A tyrosine sits among the hydrophobic side chains of a β-sheet in the CRISPR-associated endoribonuclease Cas2, the target of this 94-residue helical minibinder. The effect of each change was inferred from a modelled interface, so structures and outcomes alike were computed, not measured.

Target sequence: MHVIIVYDVAEERVNKVNKFLRSYLHWIQNSVFRGDITQSQLQAIKDGIKGIIEEDYDSVTIYVLPSEKYLKVINIGIEKGTTDMIF

Starting binder: PPETEAEEDRRLQRALRFIIREHMRELRRALRALRAEDPEAEPTLREVDRLEGELGGNADELIEVFIEVLALLPIVGKKHRAYLARRAARNGGQ

This is the structural model for those sequences.
């Protein structure tokens, strides 16, 4: 599966998230990563991110391409709605 | 019955255009608020307009537009939150 990850993480945690994601994915620019991964790697990424971020303050969004339905979106931390949220 | 590759591609294209446009709307809202204080707001709005002109492509081309839009979201979002906080403090102090 191909994934794209974007994150908005506090300065004190952002370098740890970046370093962690570099072990699975390609850093594109800013807070954006992409790559081809397996389902087990996706689970490892979700678990690792949860171990690093503060879910009350940080946001990580995972877009899974292709998905069974459309574009699968996985939010960790602060959930961002496309119509109701300001970053 | 499983979808054909062409049906999956069309469904992916529709999903990508939908989410990209939603993020562009969020970006424009924030950037229009930032115009008064941030000299990068106008050039960034022009970049969003340019990227919107590229939404006619195939899935690979749409993914590249998506990445450009996603790269802007945390940057613009952080500036916009700071702007709203300053405005709230100013109005409460006035």

That tyrosine, target Y63, initially met binder I19 and H23 from helix 1, and binder F66 and L70 from helix 3. Each candidate was compared with the parent sequence, meaning the best design up to that point.

## Candidate 1: F66->L

Binder F66, in helix 3, rested against target I4 and Y63. With leucine there, predicted binding improved, and the change was kept. L66 only grazed those residues, but binder I67 now reached target I4 and binder I19 reached target F87, while binder E22 left target T82. The smaller side chain may have let its neighbours settle closer to the sheet.

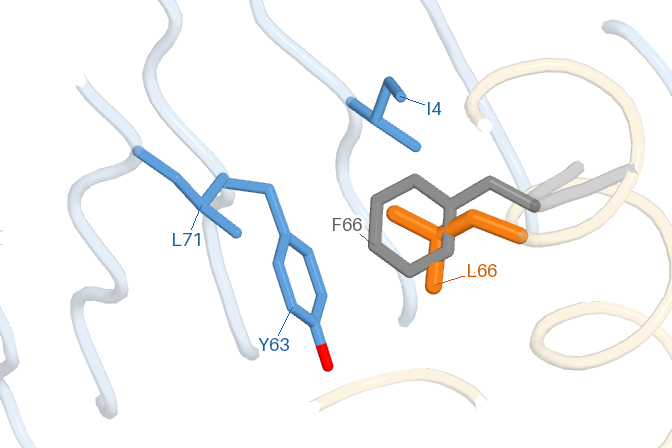
F66->L, with the old side chain in gray, the new one in orange and target I4, Y63 and L71 in blue. These views use one predicted model apiece and draw its polar contacts as dashes; the description keeps to bonds found in a majority of the models.

## Candidate 2: H23->R

In helix 1, binder H23 hydrogen-bonded to target Y63 and touched target T82. Arginine was predicted to bind better and joined the parent sequence. It preserved the hydrogen bond without the T82 contact, perhaps because a long, flexible donor could approach the tyrosine hydroxyl at a better angle.

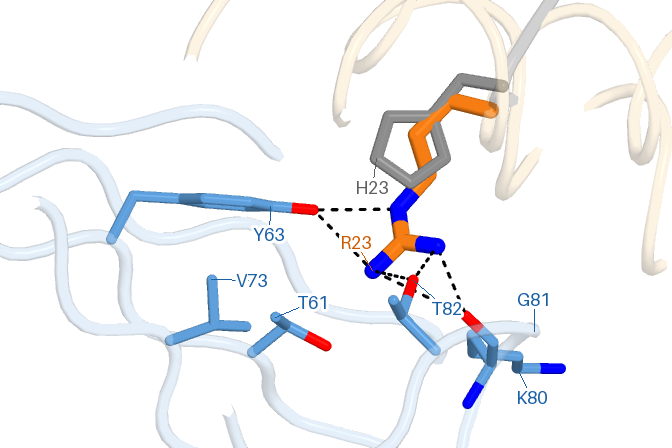
H23->R near target T61, Y63 and T82.

## Candidate 3: L66->F

Binder L66, in light contact with target I4 and Y63, was changed back to phenylalanine. Predicted affinity fell, so leucine stayed. The ring lay against target Y63, but binder I19 lost target F87 and binder I67 lost target I4, suggesting that bulk here came at the expense of packing elsewhere.

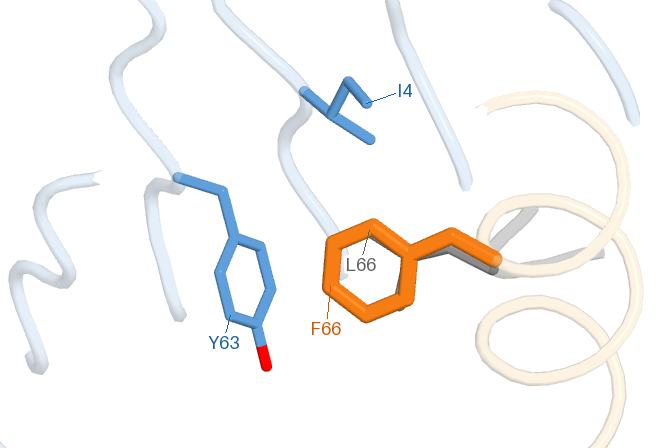
L66->F beside target I4 and Y63.

## Candidate 4: R23->W

Tryptophan replaced binder R23, the hydrogen-bond partner of target Y63. The calculation strongly disfavored it, and arginine was retained. The binder could no longer be placed reliably on the target, so any explanation is tentative, but a rigid indole may have been unable to reproduce arginine's polar contact.

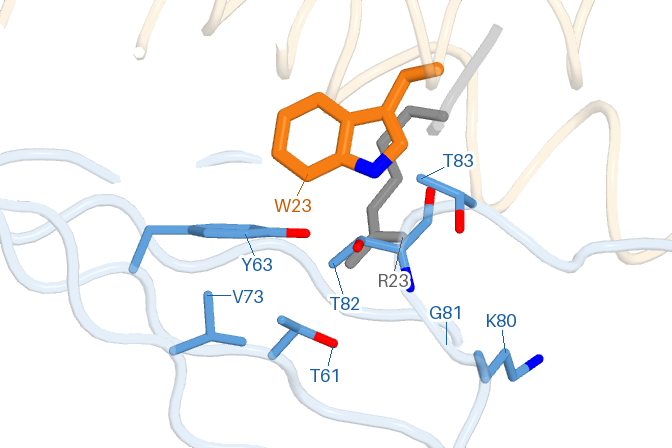
R23->W with target T61, Y63, V73 and T82.

## Candidate 5: R23->L

The same binder arginine, bonded to target Y63, was exchanged for leucine. Predicted binding was greatly reduced, and the change was dropped. The modelled complex was too uncertain to read contacts from, although leucine's inability to form a side-chain hydrogen bond was a plausible cause.

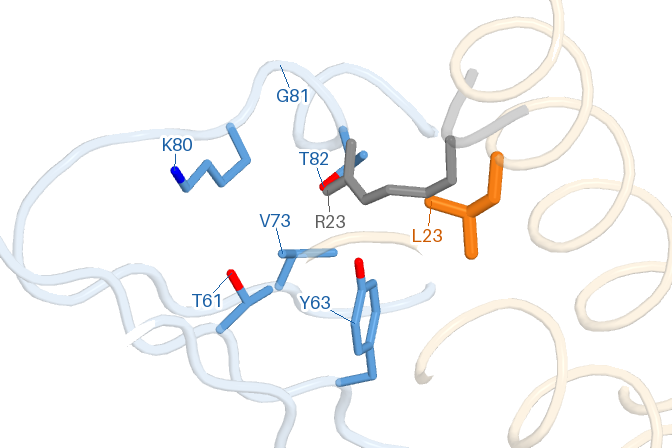
R23->L with target T61, Y63, V73 and T82.

## Candidate 6: L70->I

Binder L70, in helix 3, lay over target V6 and Y63. Predicted affinity rose with its isomer isoleucine, which was carried forward. I70 held both contacts and added target V32. Binder L66 also closed on target Y63, while binder I19 traded that tyrosine for target V73. Branching nearer the backbone probably fitted this hydrophobic patch more snugly.

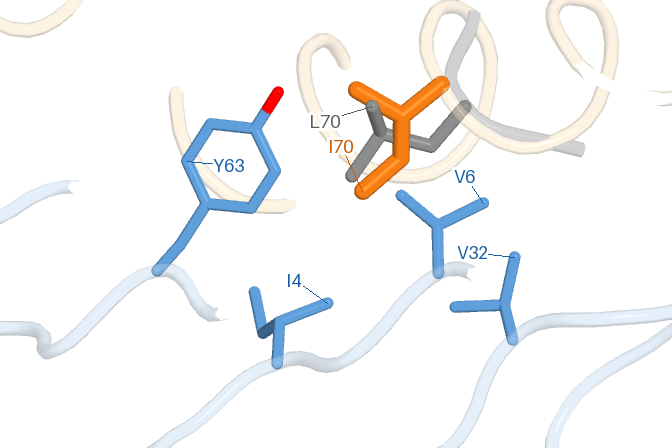
L70->I among target I4, V6, V32 and Y63.

## Candidate 7: E8->Q

Early in helix 1, binder E8 leaned against the target loop residue K69. Glutamine was predicted to be about neutral, and the parent sequence stood. Q8 made the same contact, which suggested that the negative charge contributed little there.

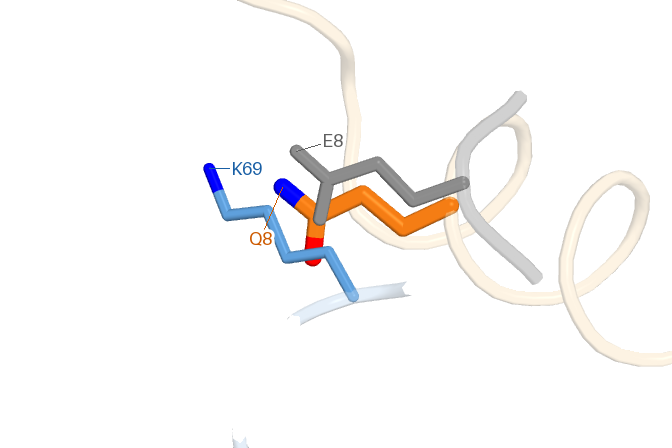
E8->Q next to target K69.

## Candidate 8: K78->N

Binder K78, in helix 3, formed a salt bridge with target D8. The asparagine candidate was predicted to bind worse and was set aside. Shorter and uncharged, N78 only brushed D8, and a new contact between binder R11 and target F87 apparently did not make up for the lost ion pair.

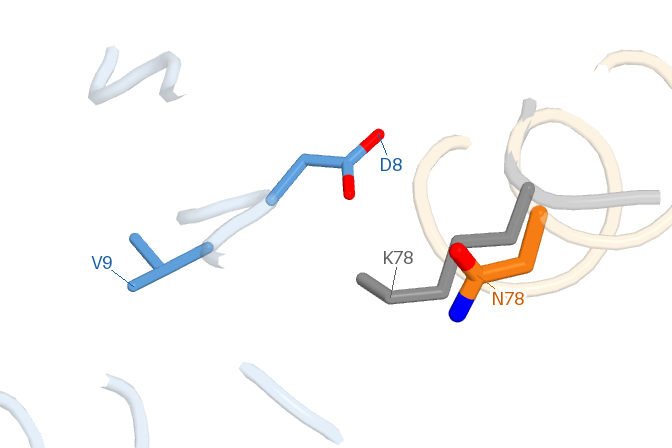
K78->N near target D8 and V9.

## Candidate 9: R81->Y

A turn further along helix 3, binder R81 also paired with target D8. Tyrosine in its place reduced predicted binding and was not kept. Y81 found no stable partner on the target, so the missing salt bridge was the likely cost.

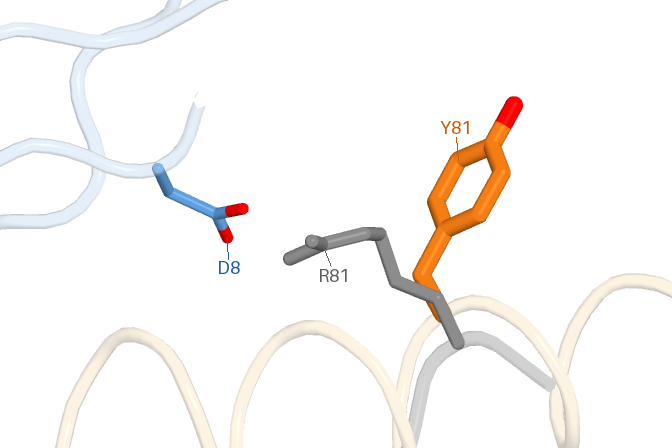
R81->Y and target D8.

## Candidate 10: R81->H

Histidine was next substituted for binder R81, the salt-bridge partner of target D8. This change was predicted to be deleterious, leaving arginine in place. H81 made no lasting target contact, and probably lacked both the reach and the dependable positive charge to engage the carboxylate.

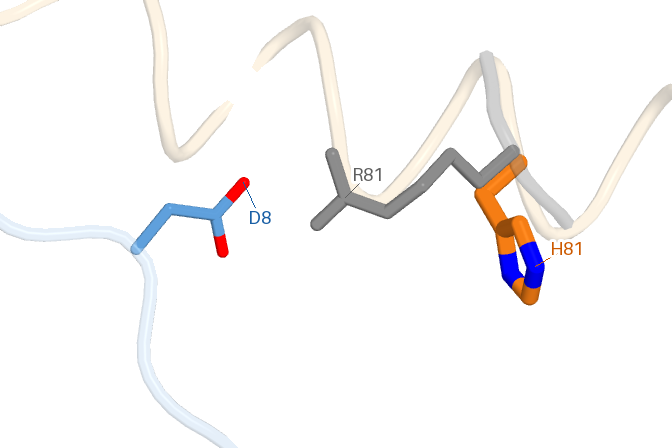
R81->H and target D8.

## Candidate 11: R23->Y

Binder R23, with its hydrogen bond to target Y63, became tyrosine. Predicted affinity fell sharply, and the candidate was discarded. No trustworthy arrangement of the complex emerged. Since tyrosine can also form hydrogen bonds, the position seemed to need something more, perhaps the strongly polar, basic character that arginine and, more weakly, histidine offered.

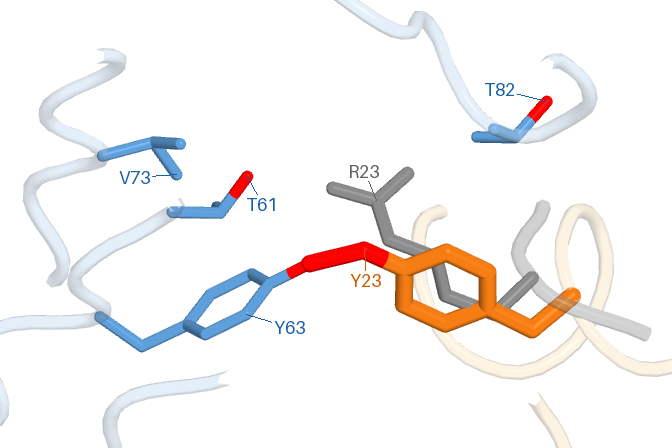
R23->Y with target T61, Y63, V73 and T82.

## Candidate 12: L12->P

Within helix 1, binder L12 made only glancing contact with target L71. The proline candidate was predicted to bind far worse and was rejected. P12 met target E68 and K69, but the binder shifted, separating its E8, A15 and F18 from target K69, L71 and F87, respectively. Proline lacks a backbone amide hydrogen and probably distorted the helix carrying those residues.

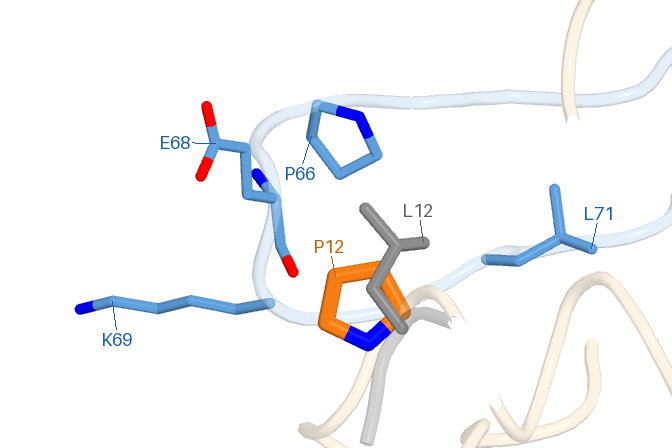
L12->P near target P66, E68, K69 and L71.

## Candidate 13: I70->K

Lysine replaced binder I70, which was nestled against target V6, V32 and Y63. The change was predicted to be highly deleterious, so isoleucine remained. The binder's position became uncertain, plausibly because this largely nonpolar patch could not compensate for stripping water from a charged group.

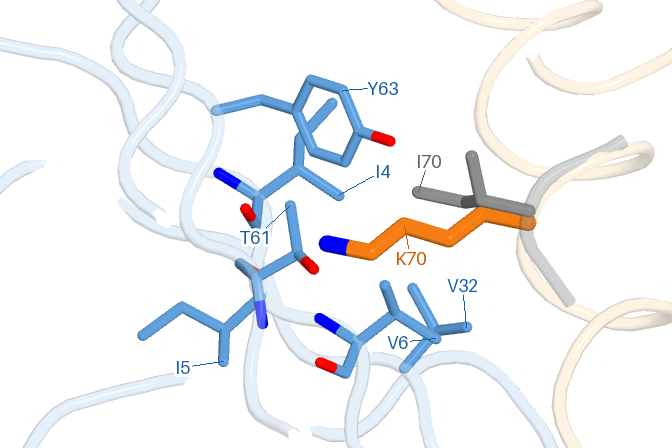
I70->K, laid onto the pose of the parent sequence, with target V6, V32 and Y63.

## Candidate 14: L16->V

Binder L16, in helix 1, lightly touched target L65 and L71. Valine was disfavored by the calculation and was not adopted. V16 retained only the faint L71 contact, though binder R11 gained target F87. Valine's shorter reach or its weaker preference for helices may have been responsible.

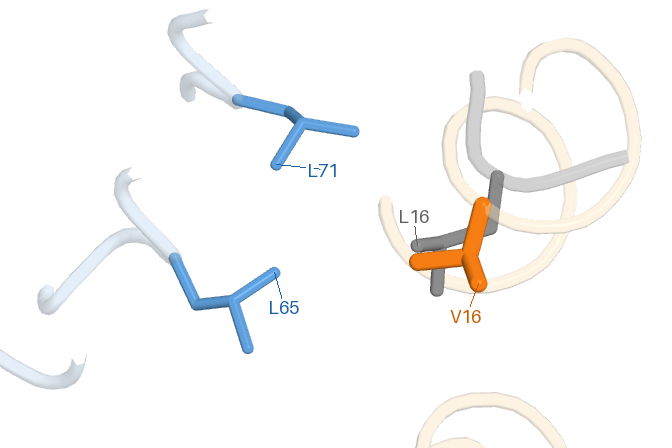
L16->V beside target L65 and L71.

## Candidate 15: I67->V

In helix 3, binder I67 sat against target I4 and R34. Trimming it to valine left predicted binding essentially unchanged, and the parent sequence kept isoleucine. V67 held target I4 but lost R34, while binder E26 picked up target G81. The packing against R34 thus appeared dispensable or replaceable.

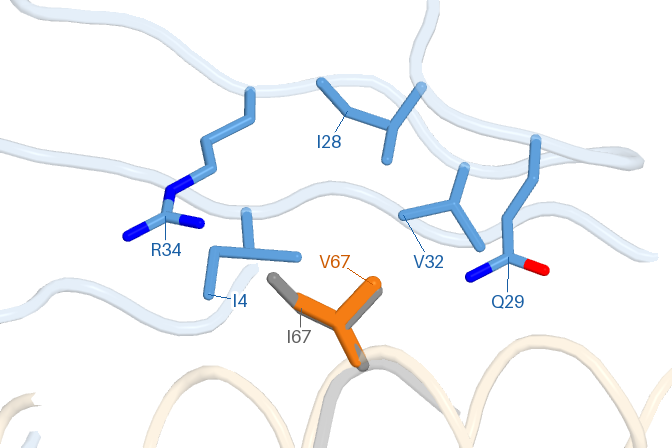
I67->V among target I4, V32 and R34.

## Candidate 16: I63->M

Binder I63, in helix 3, contacted L65 on a target strand. With methionine, predicted affinity fell steeply, and the change was abandoned. M63 still met L65, and binder A15 lost target L71, but these contacts did not explain so large an effect.

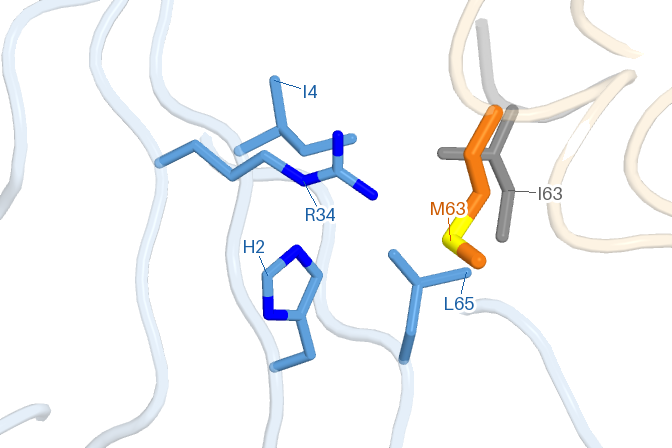
I63->M with target H2, I4, R34 and L65.

## Candidate 17: L16->F

Binder L16, just within reach of target L65 and L71, was enlarged to phenylalanine. Predicted binding was reduced, so leucine was retained. Yet F16 pressed against target L65, P66 and L71, while binder L12 gained target Y70 and binder I19 regained target Y63. The added contacts did not account for the result, though the ring may have fitted only with strain.

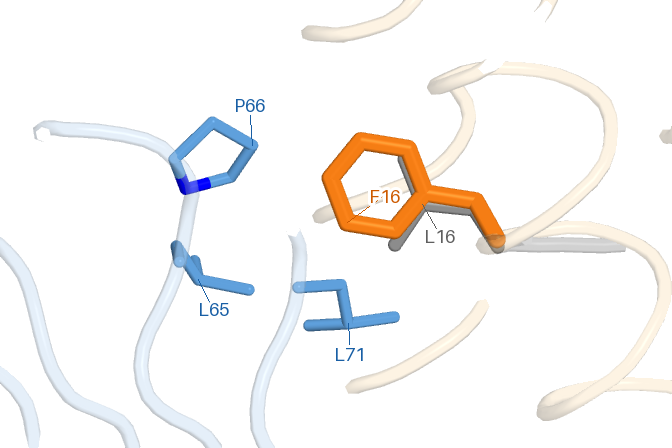
L16->F beside target L65, P66 and L71.

## What the predictions favored

The best design was candidate 6, which combined F66->L, H23->R and L70->I and was predicted to bind far better than the starting binder.

Final binder: PPETEAEEDRRLQRALRFIIRERMRELRRALRALRAEDPEAEPTLREVDRLEGELGGNADELIEVLIEVIALLPIVGKKHRAYLARRAARNGGQ

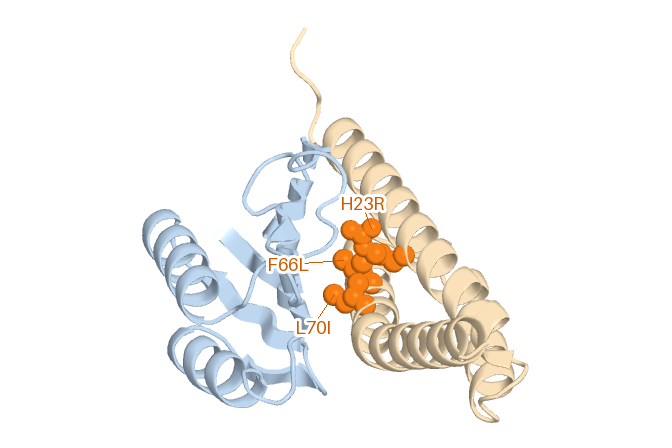
The final complex, with Cas2 in pale blue, the binder in pale orange and the side chains from H23->R, F66->L and L70->I as orange spheres.

Against this face of Cas2, the predictions favored a closely fitted aliphatic core. On helix 3, binder I70 covered target V6, V32 and Y63, supported by leucine at binder position 66, isoleucine at 63 and either isoleucine or valine at 67. On helix 1, binder A15, F18 and I19 together extended the nonpolar surface across target L71, V73 and F87. Around this core, long basic side chains were preferred: binder R23 to hydrogen-bond with target Y63, and binder K78 and R81 to pair with target D8.

In the binder, the calculation weighed most heavily against leucine or large aromatics at 23, lysine at 70, methionine at 63 and proline at 12. It also disfavored giving up either salt bridge to target D8, shrinking L16 to valine, and placing phenylalanine at 16 or 66, even though the ring itself touched more of the target.